The target is the acidic phospholipase A2 daboiatoxin A chain from Daboia siamensis.

Target sequence: NFFQFAEMIVKMTGKEAVHSYAIYGCYCGWGGQGKPQDATDRCCFVHDCCYGTVNDCNPKMATYSYSFENGDIVCGDNNLCLKTVCECDRAAAICLGQNVNTYDKNYENYAISHCTEESEQC

Starting antibody Fv, numbered sequentially along each chain: VH: QVQLVQSGAEVKKPGASVKVSCKGSGYTFTKHYIHWVRQAPGQRLEWIGEILPEDGDTKYNQKFKGRVTLTVDISASTAYMELSSLRSEDTAVYYCARIPTEETSEEDEDIWGQGTLVTVSS VL: DVVMTQSPLSLPVTPGEPASISCRSSQSLETKYFGDLLNWYLQKPGQSPQLLIYGASNRYSGVPDRFSGSGSGTDFTLKISRVEAEDVGVYYCMQFLQAPFTFGQGTKVEIK

Here is the predicted structure of the unmutated complex.
């Protein structure tokens, strides 16, 4: 669920999840359109695409099993849908952490009206 | 025990400045935003701004732009709010606070300072 | 700025009776990843605010289960199933969607 995803983000980036990623660029937060603005925004674009492959549960509300082991996220015993959601969230949290050094404060609370380029396809 | 302890009440004349301190204890001071909120007599709570001690990242309510400065002293685990060019309308109780934004386990603390009354009178 | 509007502004209640407080936002507070960014606070007389509900519907640690939050998007409700004398004070909703973070006008709950 989105609280589990927030915990992953905090662990992997060291940033407060809501402050930093609730609305960032063109793909973190809002409905997503245009081109990803930077590497961090691209993590959210890929995450949106990953969620688009999920059909049998609600990725935002689905509670999956996971743990933190040796600085890594481990998705536990889950049915197929929950496993897929957990792996989507894991991949995004890792991606955000890998790109935290280029995080750009100017993309916080970025207005979707600035996302006017042709939307990138998954 | 997580605590935020503020400096004492201040009486100021119009045109002066005030600097309110907020000392945090019982948590990792650098990792959590400190918010500043005021309440004039009989009025609603009003957000002034926030600062992340780790990197000094600030956001301000534009209502106060140019008159408020938020700073931190990491070695003293203390945040400061300075408000300049005081007016009688600035008479209020000023709070510092940690305001939780997401569900995380032991780091999700709702903590408010005790408040600092600033009185501006001629 | 996101405008938060509460009703009623004054709510006299009989002890043991339910209370309901409405909060509306000028724009949706729902986010893709983190739900509705809406908190409820109680400020008891002479005290600092204290958190009751975060994320629209989640009770903060130590808050009695007679308090519940509901709603989504622009419409939110705080309910107290059975008001007690210690529940007297001013209740505020607050949005965290975008700075400046803003509070409702407050709802003063008092025993009649």
């Amino acid at each position: 669920n989105f609280f589990q995803f927030a915990e992953m983000i905090v662990k992997m980036t060291g940033k407060e999840a809501v402050h930093s990623y609730a609305i960032y660029g063109c793909y973190c937060g809002w409905g997503g359109q245009g081109k990803p603005q930077d590497a961090t925004d691209r993590c959210c674009f890929v995450h949106d695409c990953c969620y688009g492959t999920v059909n049998d549960c609600n990725p935002k509300m689905a509670t999956y099993s996971y743990s933190f082991e040796n600085g890594d996220i481990v998705c536990g015993d889950n049915n197929l849908c929950l496993k897929t959601v957990c792996e989507c969230d894991r991949a995004a949290a890792i991606c955000l952490g890998q790109n935290v050094n280029t995080y750009d404060k100017n993309y916080e609370n970025y207005a979707i009206s600035h996302c006017t380029e042709e939307s990138e396809q998954c | 025990q997580v605590q935020l302890v503020q400096s004492g009440a201040e009486v100021k004349k119009p045109g002066a400045s005030v600097k309110v301190s907020c000392k945090g204890s019982g948590y990792t001071f650098t990792k959590h935003y400190i918010h500043w909120v005021r309440q004039a007599p009989g009025q609603r709570l009003e957000w002034i701004g926030e600062i992340l001690p780790e990197d000094g990242d600030t956001k301000y309510n534009q209502k106060f732009k140019g008159r408020v400065t938020l700073t931190v002293d990491i070695s003293a685990s203390t945040a400061y709010m300075e408000l300049s060019s005081l007016r009688s309308e600035d008479t209020a109780v000023y709070y510092c606070a940690r305001i939780p934004t997401e569900e995380t386990s032991e780091e999700d603390e709702d903590i408010w300072g005790q408040g600092t009354l600033v009185t501006v009178s001629s | 700025d996101v405008v938060m509007t509460q009703s009623p502004l004054s709510l006299p209640v009989t002890p043991g009776e339910p209370a309901s407080i409405s909060c509306r936002s000028s724009q949706s507070l729902e986010t893709k990843y983190f739900g509705d960014l809406l908190n409820w606070y109680l400020q008891k007389p002479g005290q600092s605010p204290q958190l009751l509900i975060y994320g629209a519907s989640n009770r903060y640690s130590g808050v009695p289960d007679r308090f519940s939050g509901s709603g989504s998007g622009t419409d939110f409700t705080l309910k107290i199933s059975r008001v007690e004398a210690e529940d007297v004070g001013v209740y505020y909703c607050m949005q965290f969607l975008q700075a400046p973070f803003t509070f409702g006008q407050g709802t003063k709950v008092e025993i009649k």

Every structure and change in binding here is predicted, not measured.

## Heavy-chain 103

Heavy-chain Glu103 has no stable target contact. Which is predicted to bind more strongly, the Glu103Tyr candidate or the starting design, our first reference?

Result: The candidate, slightly, and it becomes the reference. Tyrosine makes no stable contact either, but heavy-chain Thr101 gains a hydrogen bond to target Glu16, so the benefit may be indirect.

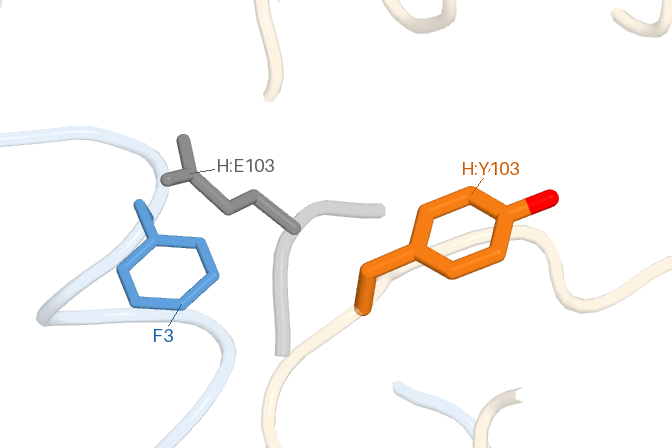
Heavy-chain Glu103Tyr with target Phe3, the old side chain in gray, the new in orange and the target in blue. Each close-up shows one of several predicted models, with close polar atoms joined by dashes; the discussion ignores those that don't recur across predictions.

## Heavy-chain 32 and 102

Heavy-chain His32 grazes target Glu16, while heavy-chain Glu102 hydrogen-bonds to the target backbone at Ala17 and Val18. Gain, loss or no change from His32Asn + Glu102Tyr?

Result: No predicted change, so the reference stays. Asparagine has no lasting contact. Tyrosine packs against target Phe2, Phe3, Ala6 and Val18, perhaps offsetting the lost bonds.

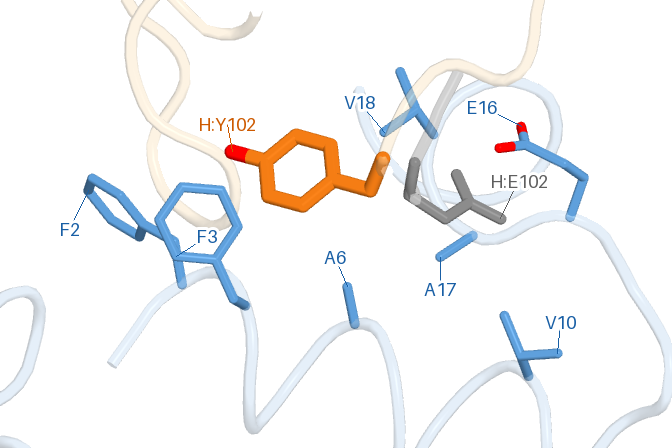
Heavy-chain Glu102Tyr with target Phe2, Phe3, Ala6, Ala17 and Val18.

## Heavy-chain 102 and light-chain 32

Heavy-chain Glu102 lies against target Val10, Glu16 and Ala17; light-chain Lys32 forms a salt bridge with target Asp48. What is your best estimate: does Glu102Asp + Lys32Gln strengthen, weaken or preserve binding?

Result: Strengthens, by this prediction, and both are kept. The shorter aspartate still touches target Glu16, and glutamine hydrogen-bonds to target Asp48. Neither replacement can be credited alone.

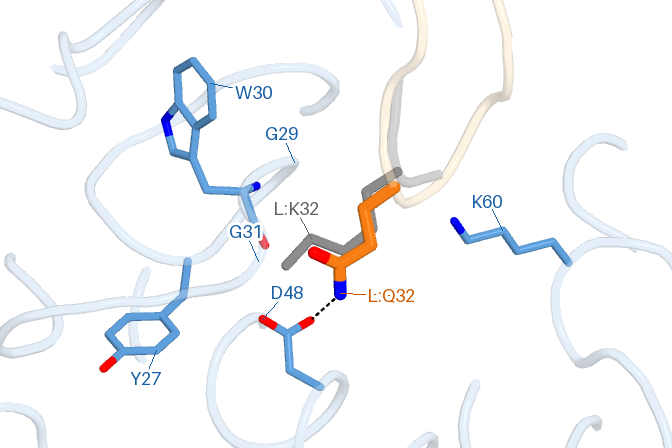
Light-chain Lys32Gln with target Tyr27, Gly29, Gly31 and Asp48.

## Light-chain 58

Light-chain Asn58, in CDR-L2, rests against target Phe3. Does Asn58Tyr reduce affinity?

Result: No, predicted affinity holds, and the reference stays. The larger ring meets the same phenylalanine without evident benefit.

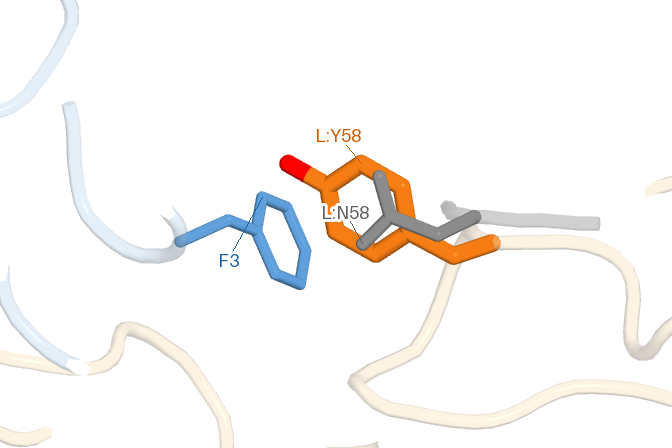
Light-chain Asn58Tyr with target Phe3.

## Light-chain 58 and 96

Light-chain Asn58 and Phe96 touch target Phe3 and Val18, respectively. How would binding shift with Asn58Tyr + Phe96Tyr?

Result: It is predicted to strengthen, and both carry forward. Since Asn58Tyr alone is neutral, Phe96Tyr probably matters, by itself or in combination. Both tyrosines keep the old partners, so the contacts leave the gain unexplained.

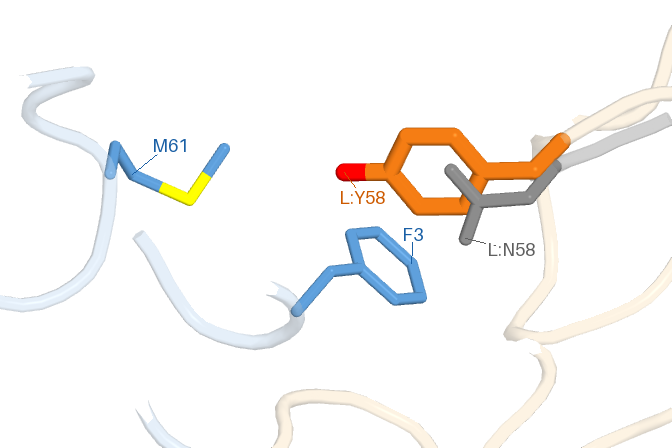
Light-chain Asn58Tyr with target Phe3 and Met61.

## Heavy-chain 100

Heavy-chain Pro100, in CDR-H3, makes no consistent target contact. Tell me, does the Pro100Asp candidate gain or lose affinity?

Result: It gains predicted affinity and becomes the reference. Aspartate sits near the like-charged target Glu16, which does not explain an improvement. Removing proline may let the loop settle differently.

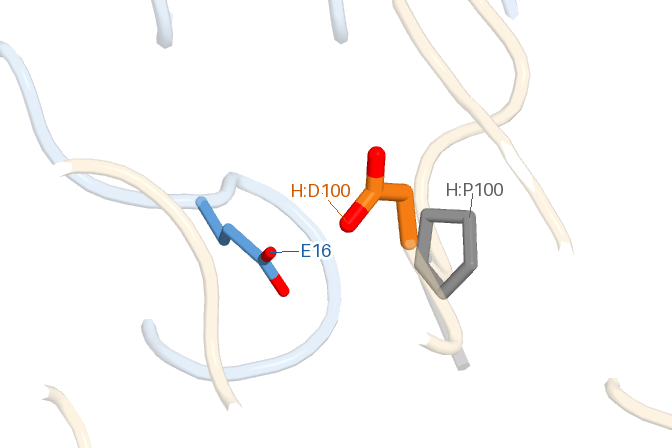
Heavy-chain Pro100Asp with target Glu16.

## Heavy-chain 50 and light-chain 35

Heavy-chain Glu50 hydrogen-bonds to target His19, and light-chain Gly35 brushes target Phe2. Which binds more strongly, Glu50His + Gly35Lys or the reference?

Result: The reference, by a wide predicted margin. Histidine touches target His19 without the hydrogen bond, lysine meets target Phe2 and Met61, and light-chain Phe34 leaves target Ile9. The missing bond or a disturbed CDR-L1 could be responsible.

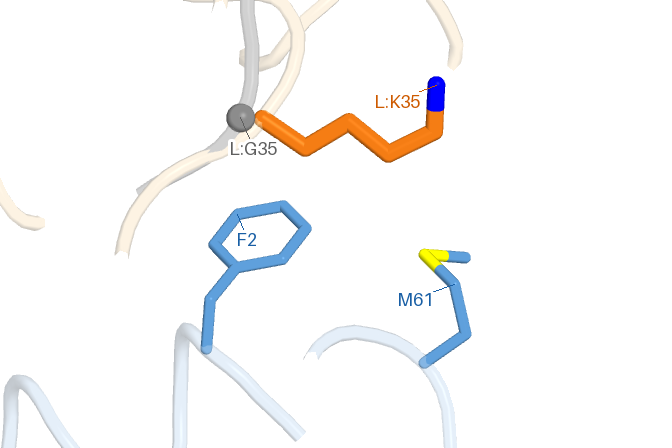
Light-chain Gly35Lys with target Phe2 and Met61.

## Histidine at light-chain 32

Light-chain Gln32 hydrogen-bonds to target Asp48 and, backbone to backbone, to target Gly29. Gain, loss or no change from Gln32His?

Result: No change is predicted, so glutamine stays. Histidine bonds to target Lys60 and the target backbone at Trp30 and Gly31, but gives up target Asp48, apparently an even trade.

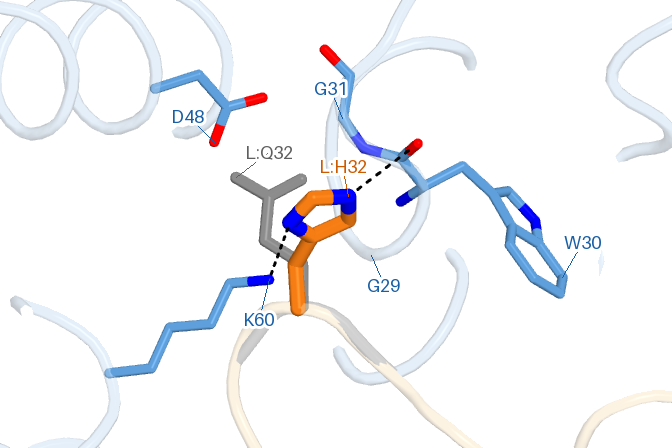
Light-chain Gln32His with target Gly29, Trp30, Gly31, Asp48 and Lys60.

## Light-chain 33

Light-chain Tyr33 nestles among target Phe5, Cys28, Cys44 and His47 and hydrogen-bonds to target Asp48. Would you estimate that Tyr33Arg strengthens, weakens or preserves binding?

Result: Preserves it, as computed, and tyrosine stays. Arginine retains most of the packing and forms a salt bridge with target Asp48. Light-chain Gln32 loses its bond to that aspartate, possibly cancelling any benefit.

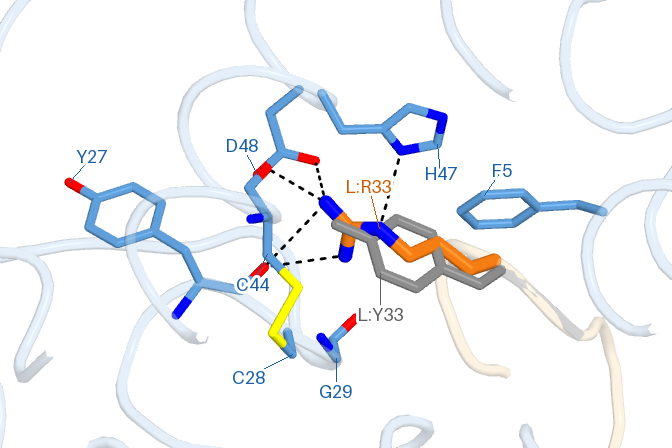
Light-chain Tyr33Arg with target Phe5, Cys44, His47 and Asp48.

## Light-chain 37

Light-chain Leu37 leans on target Val18. Does Leu37Phe reduce affinity?

Result: Yes, predicted affinity falls sharply, and leucine stays. The ring reaches target Val18 and Ala22, but heavy-chain Thr104 loses target Ala6 and Glu7, and heavy-chain Tyr33 loses target Glu16. The extra bulk probably shifts the wider interface.

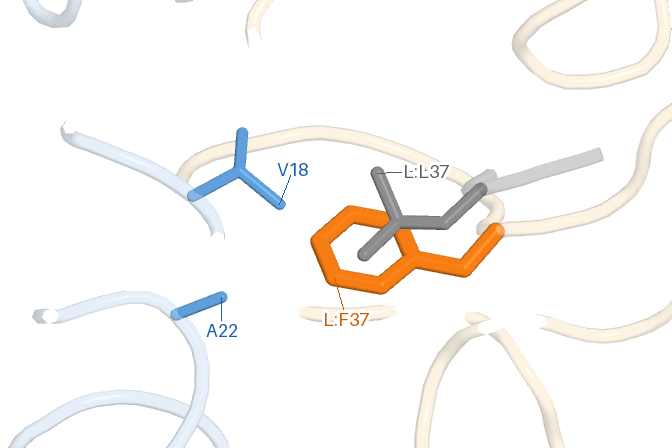
Light-chain Leu37Phe with target Val18 and Ala22.

## Light-chain 36 and 58

Light-chain Asp36 has no regular target partner, while light-chain Tyr58 touches target Phe3. How would binding shift with Asp36Asn + Tyr58Asn?

Result: It is not expected to shift, and the reference stands. Light-chain Asn36 finds no partner and Asn58 still meets target Phe3, again suggesting that a ring there is dispensable.

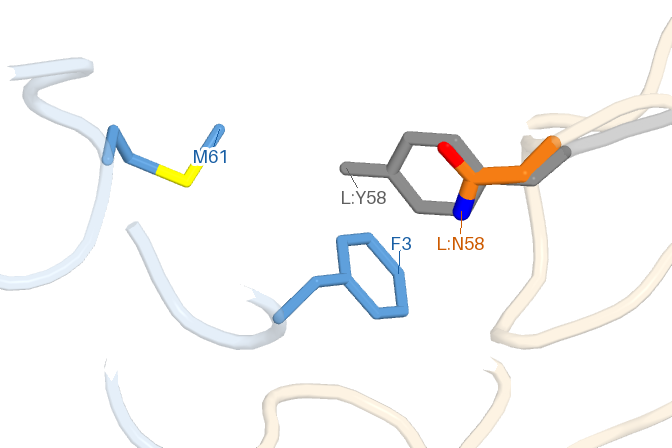
Light-chain Tyr58Asn with target Phe3 and Met61.

## Light-chain 31

Light-chain Thr31 only skims target Ala22, Ile23 and Gly29. Tell me, does Thr31Ala gain or lose affinity?

Result: Neither; predicted affinity is about the same, and threonine stays. Alanine just grazes target Ala22, so the faint contacts it gives up probably contribute little.

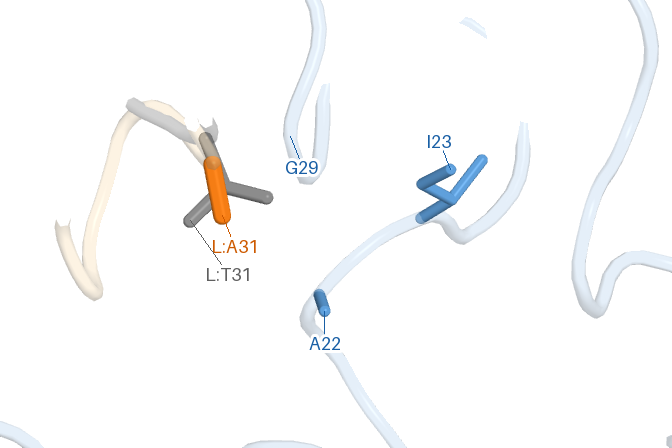
Light-chain Thr31Ala with target Ala22, Ile23 and Gly29.

## Heavy-chain 102 and light-chain 35

In the current reference, heavy-chain Asp102 hydrogen-bonds to the target backbone at Ala17 and Val18, and light-chain Gly35 brushes target Phe2. Which binds more strongly, Asp102Tyr + Gly35Met or the reference?

Result: The reference is predicted to be far stronger. Tyrosine swaps those bonds for packing against target Phe3, Ala6 and Val18; methionine meets target Phe2 and Phe3. Either could hurt, though tyrosine's tolerance in an earlier pair casts suspicion on losing the flexible glycine.

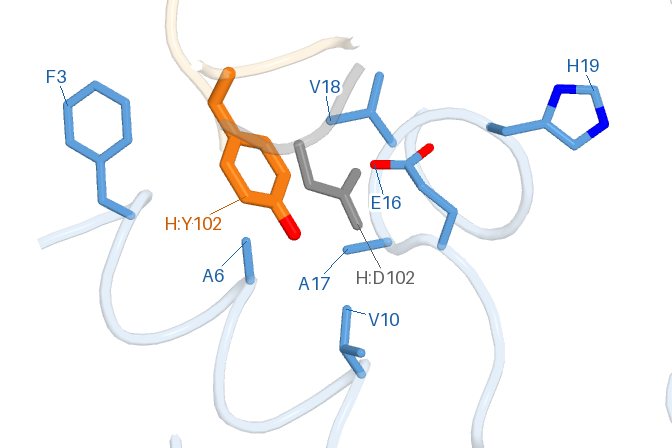
Heavy-chain Asp102Tyr with target Phe3, Ala6, Ala17 and Val18.

## Heavy-chain 102

Besides bonding to the target backbone, heavy-chain Asp102 sits near the negative charge of target Glu16. Gain, loss or no change from Asp102His?

Result: A predicted loss, so aspartate stays. Histidine hydrogen-bonds to target Glu16 and touches target Val10, but forfeits the backbone bonds. Those seem worth more than relief from charge repulsion.

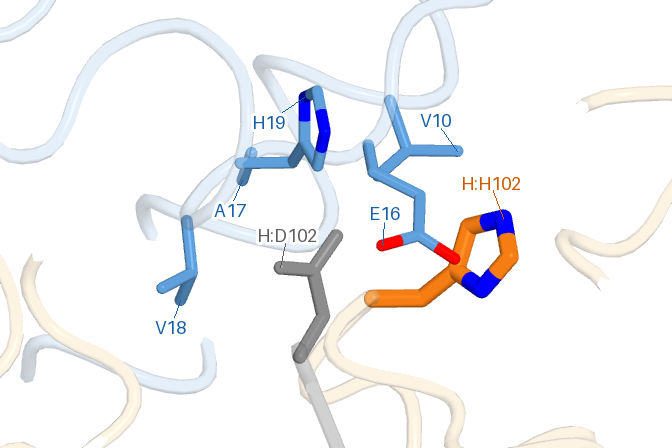
Heavy-chain Asp102His with target Val10, Glu16, Ala17 and Val18.

## Alanine at light-chain 32

Light-chain Gln32 engages target Gly29 and Asp48. By your best estimate, does Gln32Ala strengthen, weaken or preserve binding?

Result: Preserves it, by this prediction, and the reference is unchanged. Alanine loses target Asp48 but keeps the packing and backbone bond with target Gly29. Histidine keeps these too, suggesting that the backbone matters more here than the side chain.

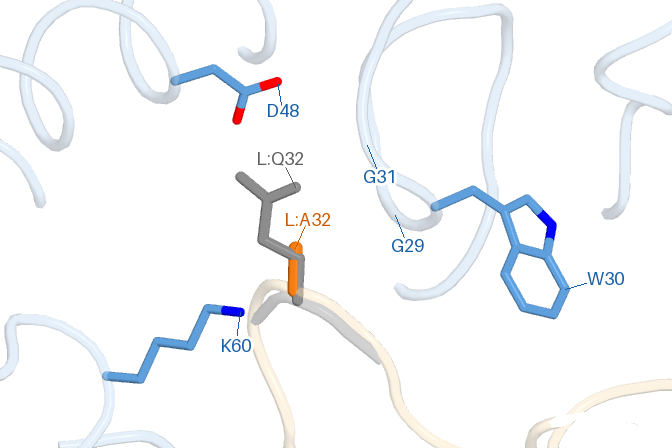
Light-chain Gln32Ala with target Gly29 and Asp48.

## Heavy-chain 33 and 59

Heavy-chain Tyr33 touches target Glu16 and hydrogen-bonds to target His19; heavy-chain Lys59 forms a salt bridge with target Glu108. Does Tyr33Gln + Lys59Tyr reduce affinity?

Result: Yes, predicted affinity drops, and neither is kept. The new tyrosine hydrogen-bonds to target His19 and Glu108, but glutamine touches only target Glu16, and heavy-chain Glu50 loses its bond to target His19. The new bonds probably fail to repay the old ones and the salt bridge, though neither replacement is isolated.

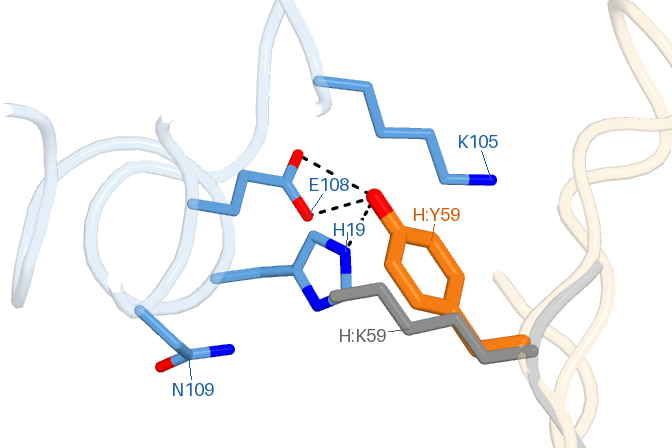
Heavy-chain Lys59Tyr with target His19, Lys105 and Glu108.

## What the predictions favor

The best design carries heavy-chain Pro100Asp + Glu102Asp + Glu103Tyr and light-chain Lys32Gln + Asn58Tyr + Phe96Tyr. It is predicted to bind far more strongly than the start, with a confidently modelled interface.

Final sequence: VH: QVQLVQSGAEVKKPGASVKVSCKGSGYTFTKHYIHWVRQAPGQRLEWIGEILPEDGDTKYNQKFKGRVTLTVDISASTAYMELSSLRSEDTAVYYCARIDTDYTSEEDEDIWGQGTLVTVSS VL: DVVMTQSPLSLPVTPGEPASISCRSSQSLETQYFGDLLNWYLQKPGQSPQLLIYGASYRYSGVPDRFSGSGSGTDFTLKISRVEAEDVGVYYCMQYLQAPFTFGQGTKVEIK

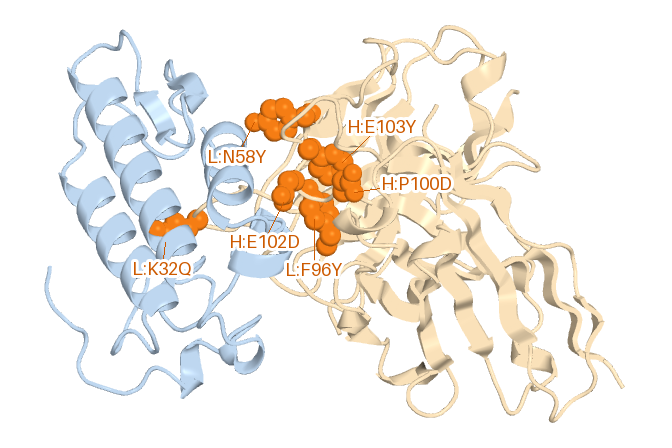
The final complex, with the target in pale blue, the binder in pale orange and side chains that differ from the start as orange spheres.

The predictions favor a close hydrophobic fit around target Val18, supplied by light-chain Phe34, Leu37 and Tyr96, with light-chain Leu97 on target Ile23. Light-chain 33 suits tyrosine or arginine, both able to pack beside target His47 and bond to target Asp48. Light-chain 32 accepts glutamine, histidine or alanine, and light-chain 31 and 58 tolerate the alternatives tried.

On the heavy chain, they favor aspartate over proline at 100, aspartate at 102 to bond with the target backbone, and, slightly, tyrosine at 103. Heavy-chain Tyr33 and Glu50 provide hydrogen bonds to target His19, while heavy-chain Asp57 and Lys59 complement the charges of target Lys105 and Glu108.

They argue against phenylalanine at light-chain 37 and histidine at heavy-chain 102. Long side chains in place of light-chain Gly35 and disruption of the bonds to target His19 also look best avoided, although that evidence comes only from paired replacements.